The target is the bacterial ribonuclease VapC.

Target sequence: MTRAFLDSNVVVYAFSDDPRNGVAEELLGRGCEISVQVLNEFAHVARRKLGLSWAEICDAVEAITTLSRTVHPLDLVTHQDAVRLAERHKFGFYDALIVASALRAGCTVLHSEDLQHGLVVEGQLRIENPFRAE

Starting nanobody, numbered sequentially along the chain: QVQLVESGGGSVQPGESLRLSCQASGRSFILPEMAWYRQAPGKQRELVARIDNAGDATYGDSAWGRFTISRDNTRNTVYLQMTSLNVEDTAVYYCNGTAIILSPGVSSEDYWGRGTQVTVSS

Predicted structure:
């Protein structure tokens, strides 16, 4: 039973007019897990780049929540884990926060375009880029 | 706009098997749940089977133990494997799903296929 976690840009591509939207839609529809941080980043990008109104963002967040198996909250422990991961792996902090959330959720795969494909974090979480051509 | 298209219907003898398929097509949609319904002449439409995006299935009383629903999310296709068919299974079988439309605006809409006829006769 593979439990997979989604990075923010996967969710954004599902709502975008972008060639990667088909792969992103399939992943979003599979019942993957996300952090509230993914929703925060989605809302920011949807407003700034996709031009969605706040009402449209609310509808989209509701859809994302319905499609996700679990939406994990952020807490101090997850934040502290993210600081350690950012220092150890040189992740950007918000990426580290998503990785920390995925680890704490017990997921074994994180779908991310931006993080290093094939990296195994803490012997538990494998990073996979779902948009690789190979 | 999402379209649901059923296939695999036909005429068979009692005791035989059929496999129905329903393929969803369109742009910018996701189907969190898909279902098969059927309607026999003079009867009300009834649920046969339902399956969510995680693969969890629920069956109507008429399908118990004989039918299996499955889905291929990559192809947006749902299947109904029917075995041990009897004359009472004769009906039009309908594919159903509520789609979440992602673009140009987010909405949730219910879709039905046109149906595929299954006839079981000696």
């Amino acid at each position: 039973m593979t439990r997979a976690f989604l990075d923010s840009n996967v969710v954004v591509y599902a709502f975008s007019d972008d060639p990667r939207n088909g792969v992103a839609e399939e992943l979003l529809g599979r019942g993957c897990e996300i952090s509230v941080q993914v929703l925060n980043e989605f809302a920011h990008v949807a407003r700034r780049k996709l031009g969605l109104s706040w009402a449209e963002i609310c509808d989209a967040v509701e859809a994302i929540t319905t499609l996700s198996r679990t939406v994990h909250p952020l807490d101090l422990v997850t934040h502290q884990d993210a600081v350690r991961l950012a220092e150890r792996h040189k992740f950007g902090f918000y990426d580290a926060l998503i990785v920390a959330s995925a680890l704490r959720a017990g997921c074994t795969v994180l779908h991310s375009e931006d993080l290093q494909h094939g990296l195994v974090v803490e012997g538990q979480l494998r990073i996979e880029n779902p948009f690789r051509a190979e | 706009q999402v379209q649901l298209v059923e296939s695999g219907g036909g005429s068979v003898q009692p005791g035989e098997s059929l496999r129905l398929s329903c393929q969803a097509s369109g742009r910018s949609f996701i189907l969190p749940e898909m279902a098969w319904y059927r309607q026999a002449p003079g009867k009300q439409r009834e649920l046969v089977a339902r399956i969510d995006n995680a693969g969890d299935a629920t069956y109507g009383d008429s399908a118990w133990g004989r039918f299996t629903i499955s889905r291929d999310n990559t192809r947006n296709t749902v299947y109904l494997q029917m075995t041990s068919l009897n004359v009472e299974d004769t009906a039009v079988y309908y594919c159903n799903g509520t789609a979440i439309i992602l673009s140009p605006g987010v909405s949730s809409e219910d879709y039905w296929g046109r149906g595929t006829q299954v006839t079981v006769s000696s």

All structures and binding effects described here come from computation, and none was measured.

## Trial 1: V106P

V106P put a proline into the nanobody's CDR3. The starting design had no reliable pose on the target, so V106 had no known partners. The mutant was predicted to bind worse and could not be placed with confidence either. Proline restricts a loop's backbone, but no contacts were available to explain the loss.

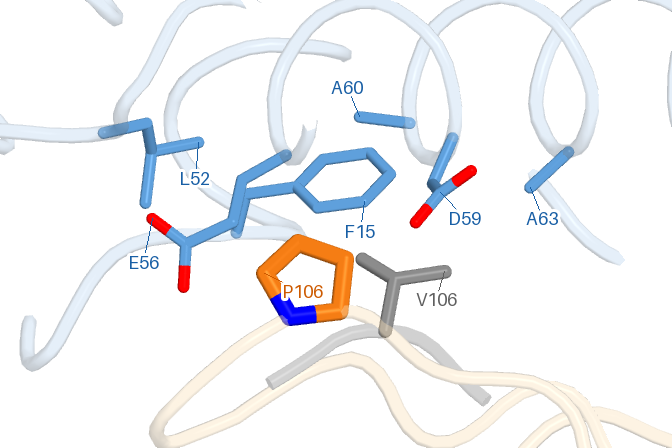
V106P near target F15, L52, E56, D59, A60 and A63, with the old side chain gray, the new one orange and target residues blue. These views use one predicted model apiece and draw its polar contacts as dashes; a bond that most other predictions lack is treated as absent in the text.

## Trial 2: L102Y

Again from the starting design, L102Y exchanged a CDR3 leucine with no established contacts for a larger aromatic residue. The predicted effect was negative. The tyrosine did not settle the nanobody onto any site, and the cause remained unclear.

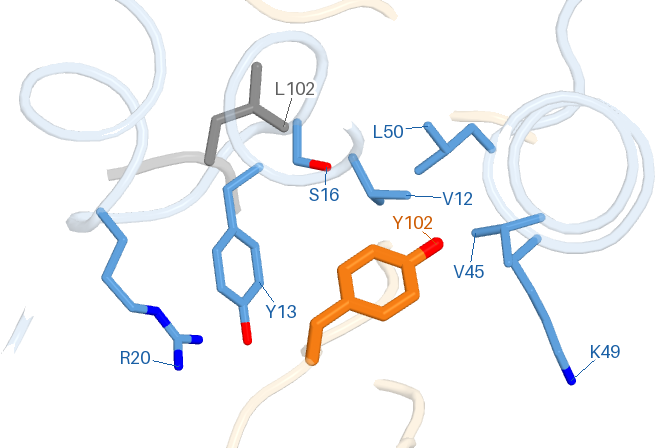
L102Y near target Y13, S16, R20 and K49, with the old binder laid onto the new pose.

## Trial 3: S103R and V106P

S103R added a long, positively charged side chain to CDR3, alongside V106P. Neither original residue had a defined partner. Predicted binding was essentially unchanged, and the starting design remained the current lead. Since the proline alone had been unfavorable, the arginine may have offset it, though the pose was too uncertain to show how.

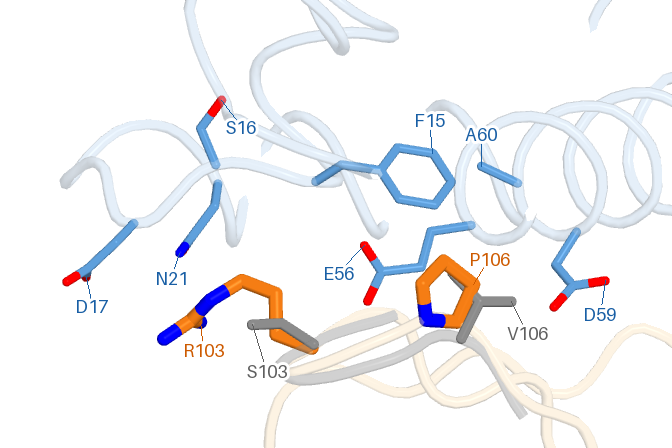
S103R and V106P near target F15, S16, D17, N21, E56 and D59.

## Trial 4: N53K, I100D and L102R

Three charges came in together: N53K in CDR2, and I100D and L102R in CDR3, all at positions with unknown contacts. The combination was expected to hurt binding, and no dependable pose emerged. Losing two hydrophobic side chains may have removed useful packing surface, but the three effects could not be separated.

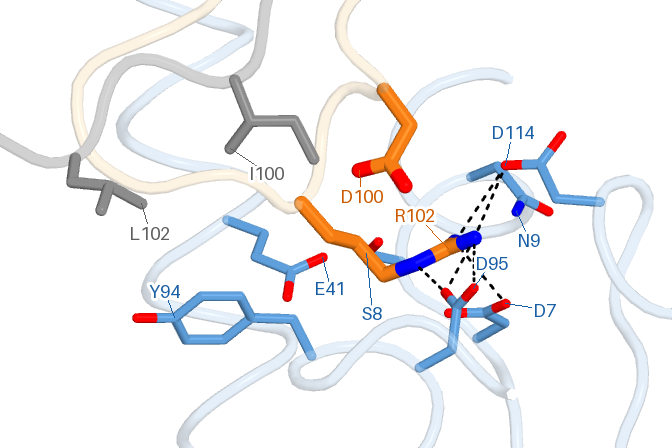
I100D and L102R near target D7, E41, Y94, D95 and D114, with the old binder laid onto the new pose.

## Trial 5: S28L and V106I

S28L in CDR1 and V106I in CDR3 replaced two residues of uncertain placement with larger hydrophobic ones. This variant was predicted to bind worse than the starting design. Its position on the target stayed unresolved, so the added nonpolar surface had no identifiable partner.

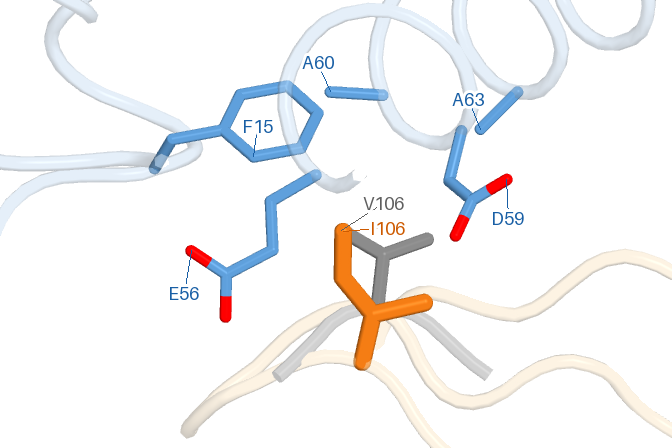
V106I near target F15, E56, D59, A60 and A63.

## Trial 6: I30T, I100Y and L102Y

I30T made a CDR1 position smaller and more polar, while I100Y and L102Y put two aromatic rings into CDR3. None of the three original residues had assignable contacts. The predicted effect was negative, and the variant was dropped. Tyrosines are common in antibody interfaces, but these produced no convincing pose.

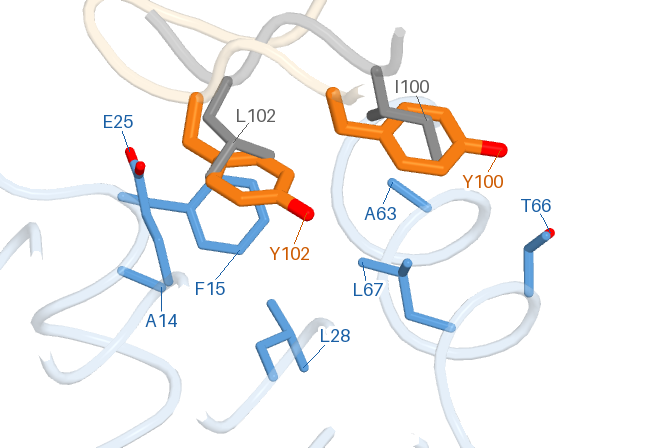
I100Y and L102Y near target A14, F15, E25, L28, A63, T66 and L67.

## Trial 7: V106K

V106K swapped the CDR3 valine, still without known partners, for a flexible, positively charged lysine. The mutation was expected to hurt binding, so the starting design stayed in place. With neither version reliably docked, there was no structural explanation.

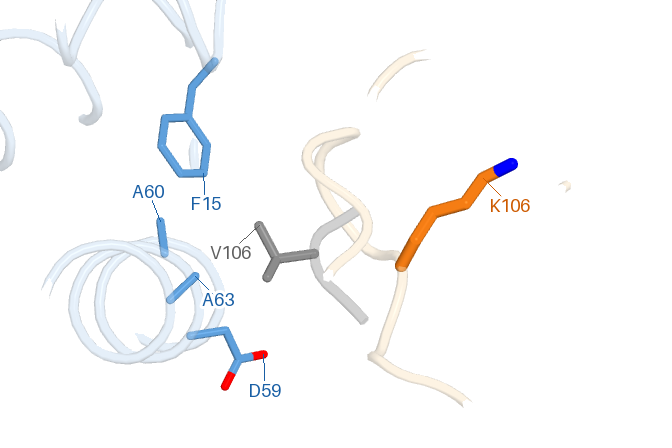
V106K near target F15, D59, A60 and A63.

## Trial 8: I30V, N53Y and T58D

I30V shortened a CDR1 side chain by one carbon, while N53Y and T58D added an aromatic ring and an acid to CDR2. The original residues had no defined contacts. This design was predicted to bind far better and became the current lead.

It also had a confident pose. Nanobody V30 rested against target A63 and L67, and nanobody Y53 lay against target T66, while D58 made no consistent contact. A compact hydrophobic residue and a flat ring plausibly suited this largely nonpolar stretch of helix, although no single mutation could be credited.

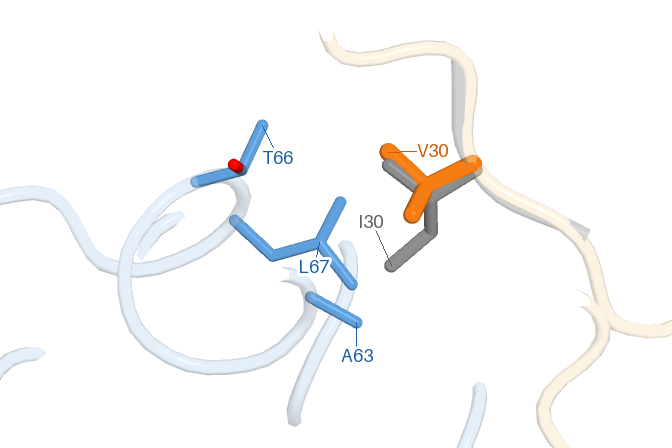
I30V near target A63, T66 and L67, with the old binder laid onto the new pose.

## Trial 9: A54H and V106P

A54H in CDR2 and V106P in CDR3 were added to the new lead. Nanobody A54 had made no lasting contact, whereas V106 had sat against target F15, L52, E56, D59 and A60. The pair was expected to help binding, and both mutations were carried forward.

H54 formed a hydrogen bond to the backbone of target T66, and P106 kept all the valine's partners except D59. Elsewhere, nanobody L102 gained contact with target E25, and the backbone of nanobody S108 hydrogen-bonded to target D59. Histidine's reach and a stiffer CDR3 may both have contributed. The proline had been unfavorable alone in trial 1, so either its effect depended on the background or the histidine carried the gain.

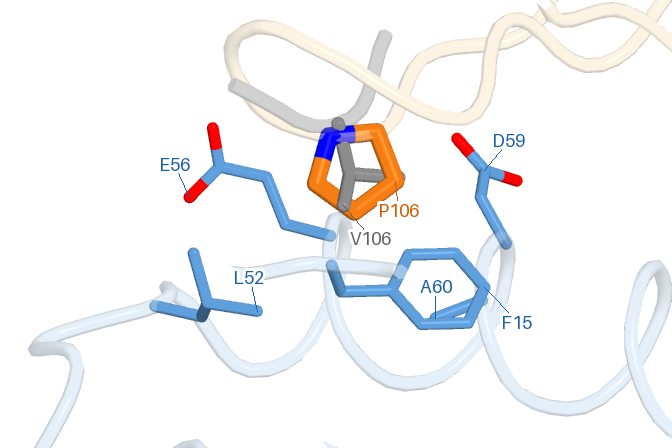
V106P near target F15, L52, E56, D59 and A60.

## Trial 10: V30D

V30D placed an acid in CDR1, where the valine had been nestled against target A63 and L67. The predicted effect was strongly negative, and the mutation was not kept. The pose was no longer reliable. Those two target side chains offer a carboxylate no hydrogen bonds or countercharge, so aspartate probably lost the packing while also being costly to shield from water.

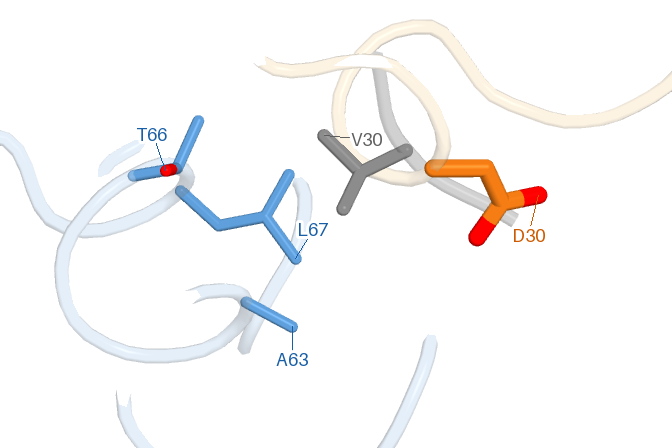
V30D near target A63, T66 and L67, with the variant laid onto the earlier design's pose.

## Trial 11: S103R

S103R lengthened a CDR3 serine that had only grazed target E25. The mutant was predicted to bind better and took over as the current lead.

R103 formed a salt bridge with target E25, hydrogen-bonded to the backbone of target A14, and lay against target F15 and N21. As the only mutation, it accounted for the gain. Arginine probably fit because its long stem could pack while its charged tip reached polar partners that serine was too short to engage.

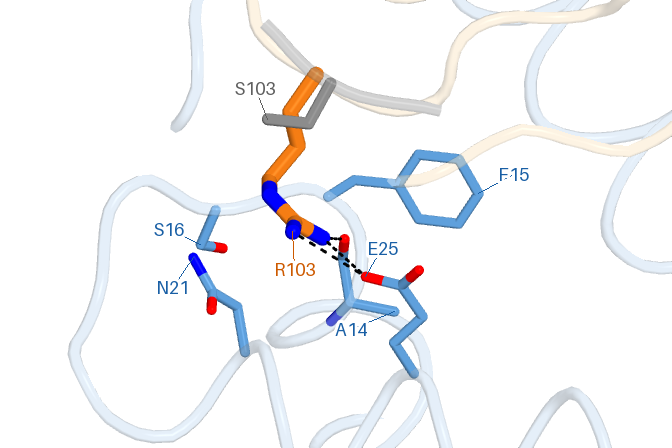
S103R near target A14, F15, S16, N21 and E25.

## Trial 12: P32Y, H54L and S107T

P32Y, H54L and S107T altered one position in each CDR. Nanobody P32 had pressed against target T66, H54 had hydrogen-bonded to that residue's backbone, and S107 had only brushed target D59. The variant was predicted to bind far worse and was discarded.

No trustworthy pose remained. Leucine's side chain cannot hydrogen-bond, and a tyrosine may have crowded the space that proline occupied. Disturbing two contacts with target T66 at once was a plausible cause, though S107T could also have contributed.

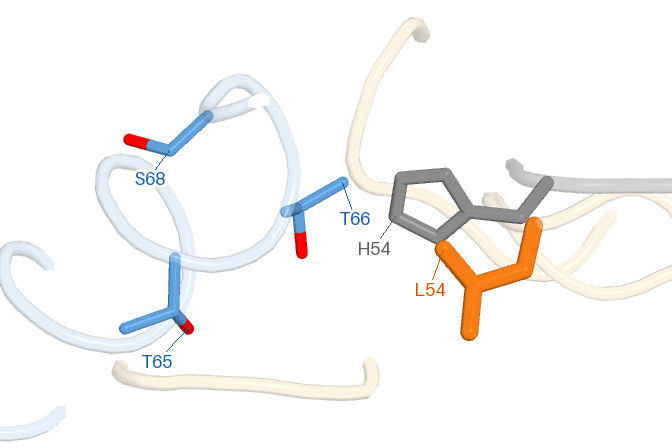
H54L near target T65, T66 and S68, with the variant laid onto the earlier design's pose.

## Trial 13: I100V and P106K

I100V trimmed a CDR3 side chain that had covered target D59, E62 and A63. P106K replaced the proline lying against target F15, L52, E56 and A60. Together they were expected to hurt binding severely, and the lead stood.

The model no longer placed the nanobody with confidence. Despite the nearby acids, lysine may have been a poor match for a spot lined by target F15, L52 and A60, and it also freed the backbone. The shorter valine may have weakened packing further.

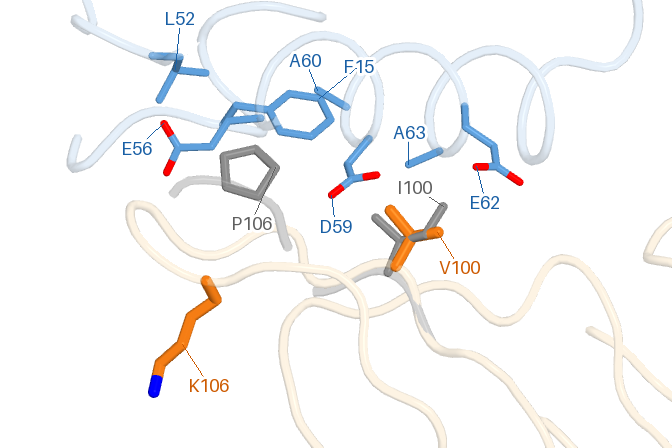
I100V and P106K near target F15, L52, E56, D59, A60, E62 and A63, with the variant laid onto the earlier design's pose.

## Trial 14: E33I and T98K

E33I removed an acid from CDR1, and T98K added a base at the start of CDR3. Neither original residue had consistently touched the target. The predicted effect was large and negative, so neither mutation was kept. The pose became uncertain, which direct contacts did not explain. These positions may help support the binding loops.

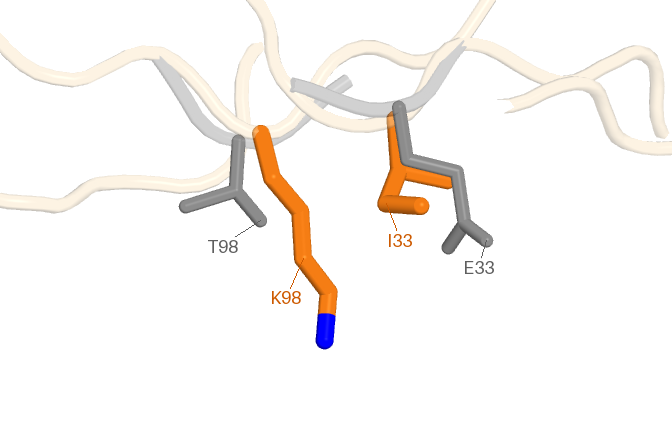
E33I and T98K, with the variant laid onto the earlier design's pose and no target residue close enough to be drawn.

## Trial 15: S28G and P106L

S28G removed the CDR1 hydroxyl that had hydrogen-bonded to target E25. P106L put a leucine where proline had met target F15, L52, E56 and A60. This pair was predicted to bind much worse than the current lead.

G28 retained only a glancing contact with target E25, and L106 gained target D59 but lost L52. Nanobody V30 picked up target T66 as P32 lost it, and nanobody R103 came away from target F15. The missing hydrogen bond and greater freedom in both loops probably loosened the fit.

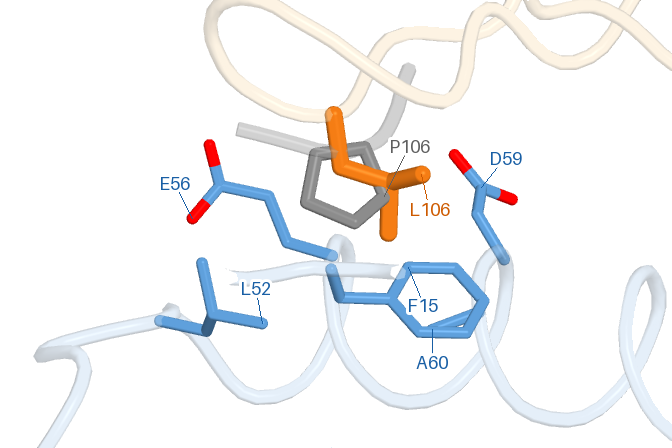
P106L near target F15, L52, E56, D59 and A60.

## Trial 16: E33I, T98K and E109G

E33I and T98K returned, joined by E109G in CDR3. None of the three original residues had a stable target contact. Binding was again predicted to be far worse than the lead's, with no confident pose. The glycine did not rescue the other two mutations, and any damage was presumably indirect, through loop shape or overall charge.

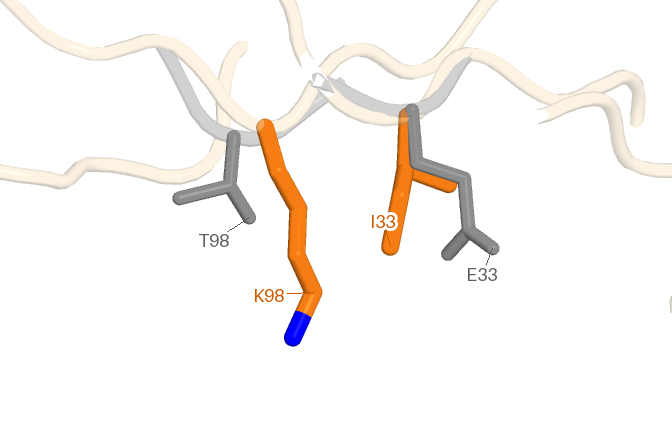
E33I and T98K in the triple mutant, laid onto the earlier design's pose, with no target residue close enough to be drawn.

## Trial 17: Y53N, L102F and P106L

Y53N restored the original CDR2 asparagine, while L102F and P106L enlarged two CDR3 residues. Y53 had rested on target T66 and L67, L102 on target F15 and E25, and P106 on target F15, L52, E56 and A60. The combination was expected to hurt binding and was not adopted.

The pose shifted. N53 hydrogen-bonded to the backbone of target G29 and L67, F102 added target A14 and L28, and L106 traded target L52 and E56 for D59. Nanobody H54 moved its backbone-directed hydrogen bond from target T66 to L67, and nanobody P32 reached L67. Nanobody V30 gained target G29 but lost A63, and nanobody S28 lost its bond to target E25. The new contacts apparently did not make up for those displaced.

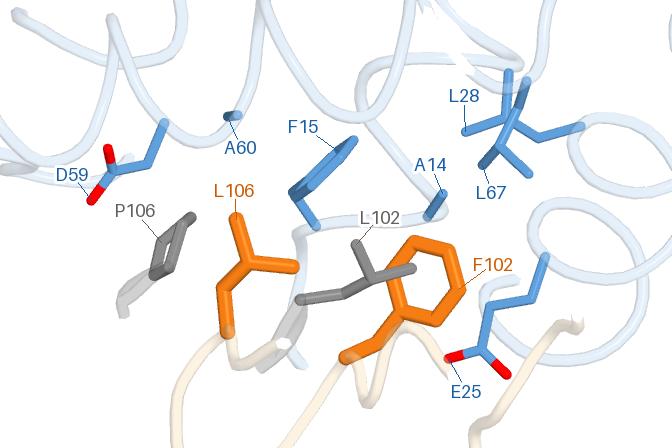
L102F and P106L near target A14, F15, E25, L28, D59, A60 and L67.

## The best design and what the target favors

The trial 11 design was the best overall. It carried I30V, N53Y, A54H, T58D, S103R and V106P, had a confident interface, and was predicted to bind far better than the starting nanobody.

Final sequence: QVQLVESGGGSVQPGESLRLSCQASGRSFVLPEMAWYRQAPGKQRELVARIDYHGDADYGDSAWGRFTISRDNTRNTVYLQMTSLNVEDTAVYYCNGTAIILRPGPSSEDYWGRGTQVTVSS

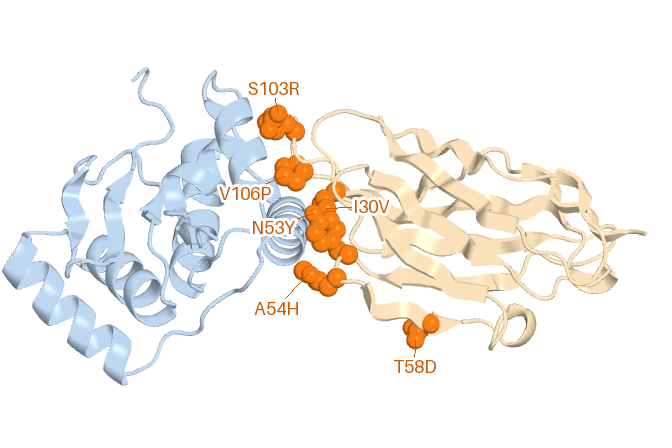
The whole final complex, with the target pale blue, the nanobody pale orange and side chains that differ from the start as orange spheres.

The predictions favored nonpolar packing along the target helix from E56 to L67. At one end, this meant a compact hydrophobic residue at nanobody position 30 against target A63 and L67, with P32 and the ring of Y53 on target T66, and H54 hydrogen-bonding to the T66 backbone. In CDR3, I100 covered target D59, E62 and A63, while P106 met target F15, L52, E56 and A60, and the S108 backbone bonded to target D59.

Around target F15 and E25, the predictions favored mixed chemistry: leucine at nanobody position 102, a hydrogen-bonding serine at 28, and a long, positive arginine at 103.

The clearest change to avoid was an acid at nanobody position 30. Variants with lysine or leucine at 106, or with an aromatic residue at 102, were also predicted to bind worse, as were those pairing E33I with T98K away from the contact surface. Most of these preferences came from combined mutations, so the firmest predictions were to keep V30 over aspartate and to pair R103 with target E25.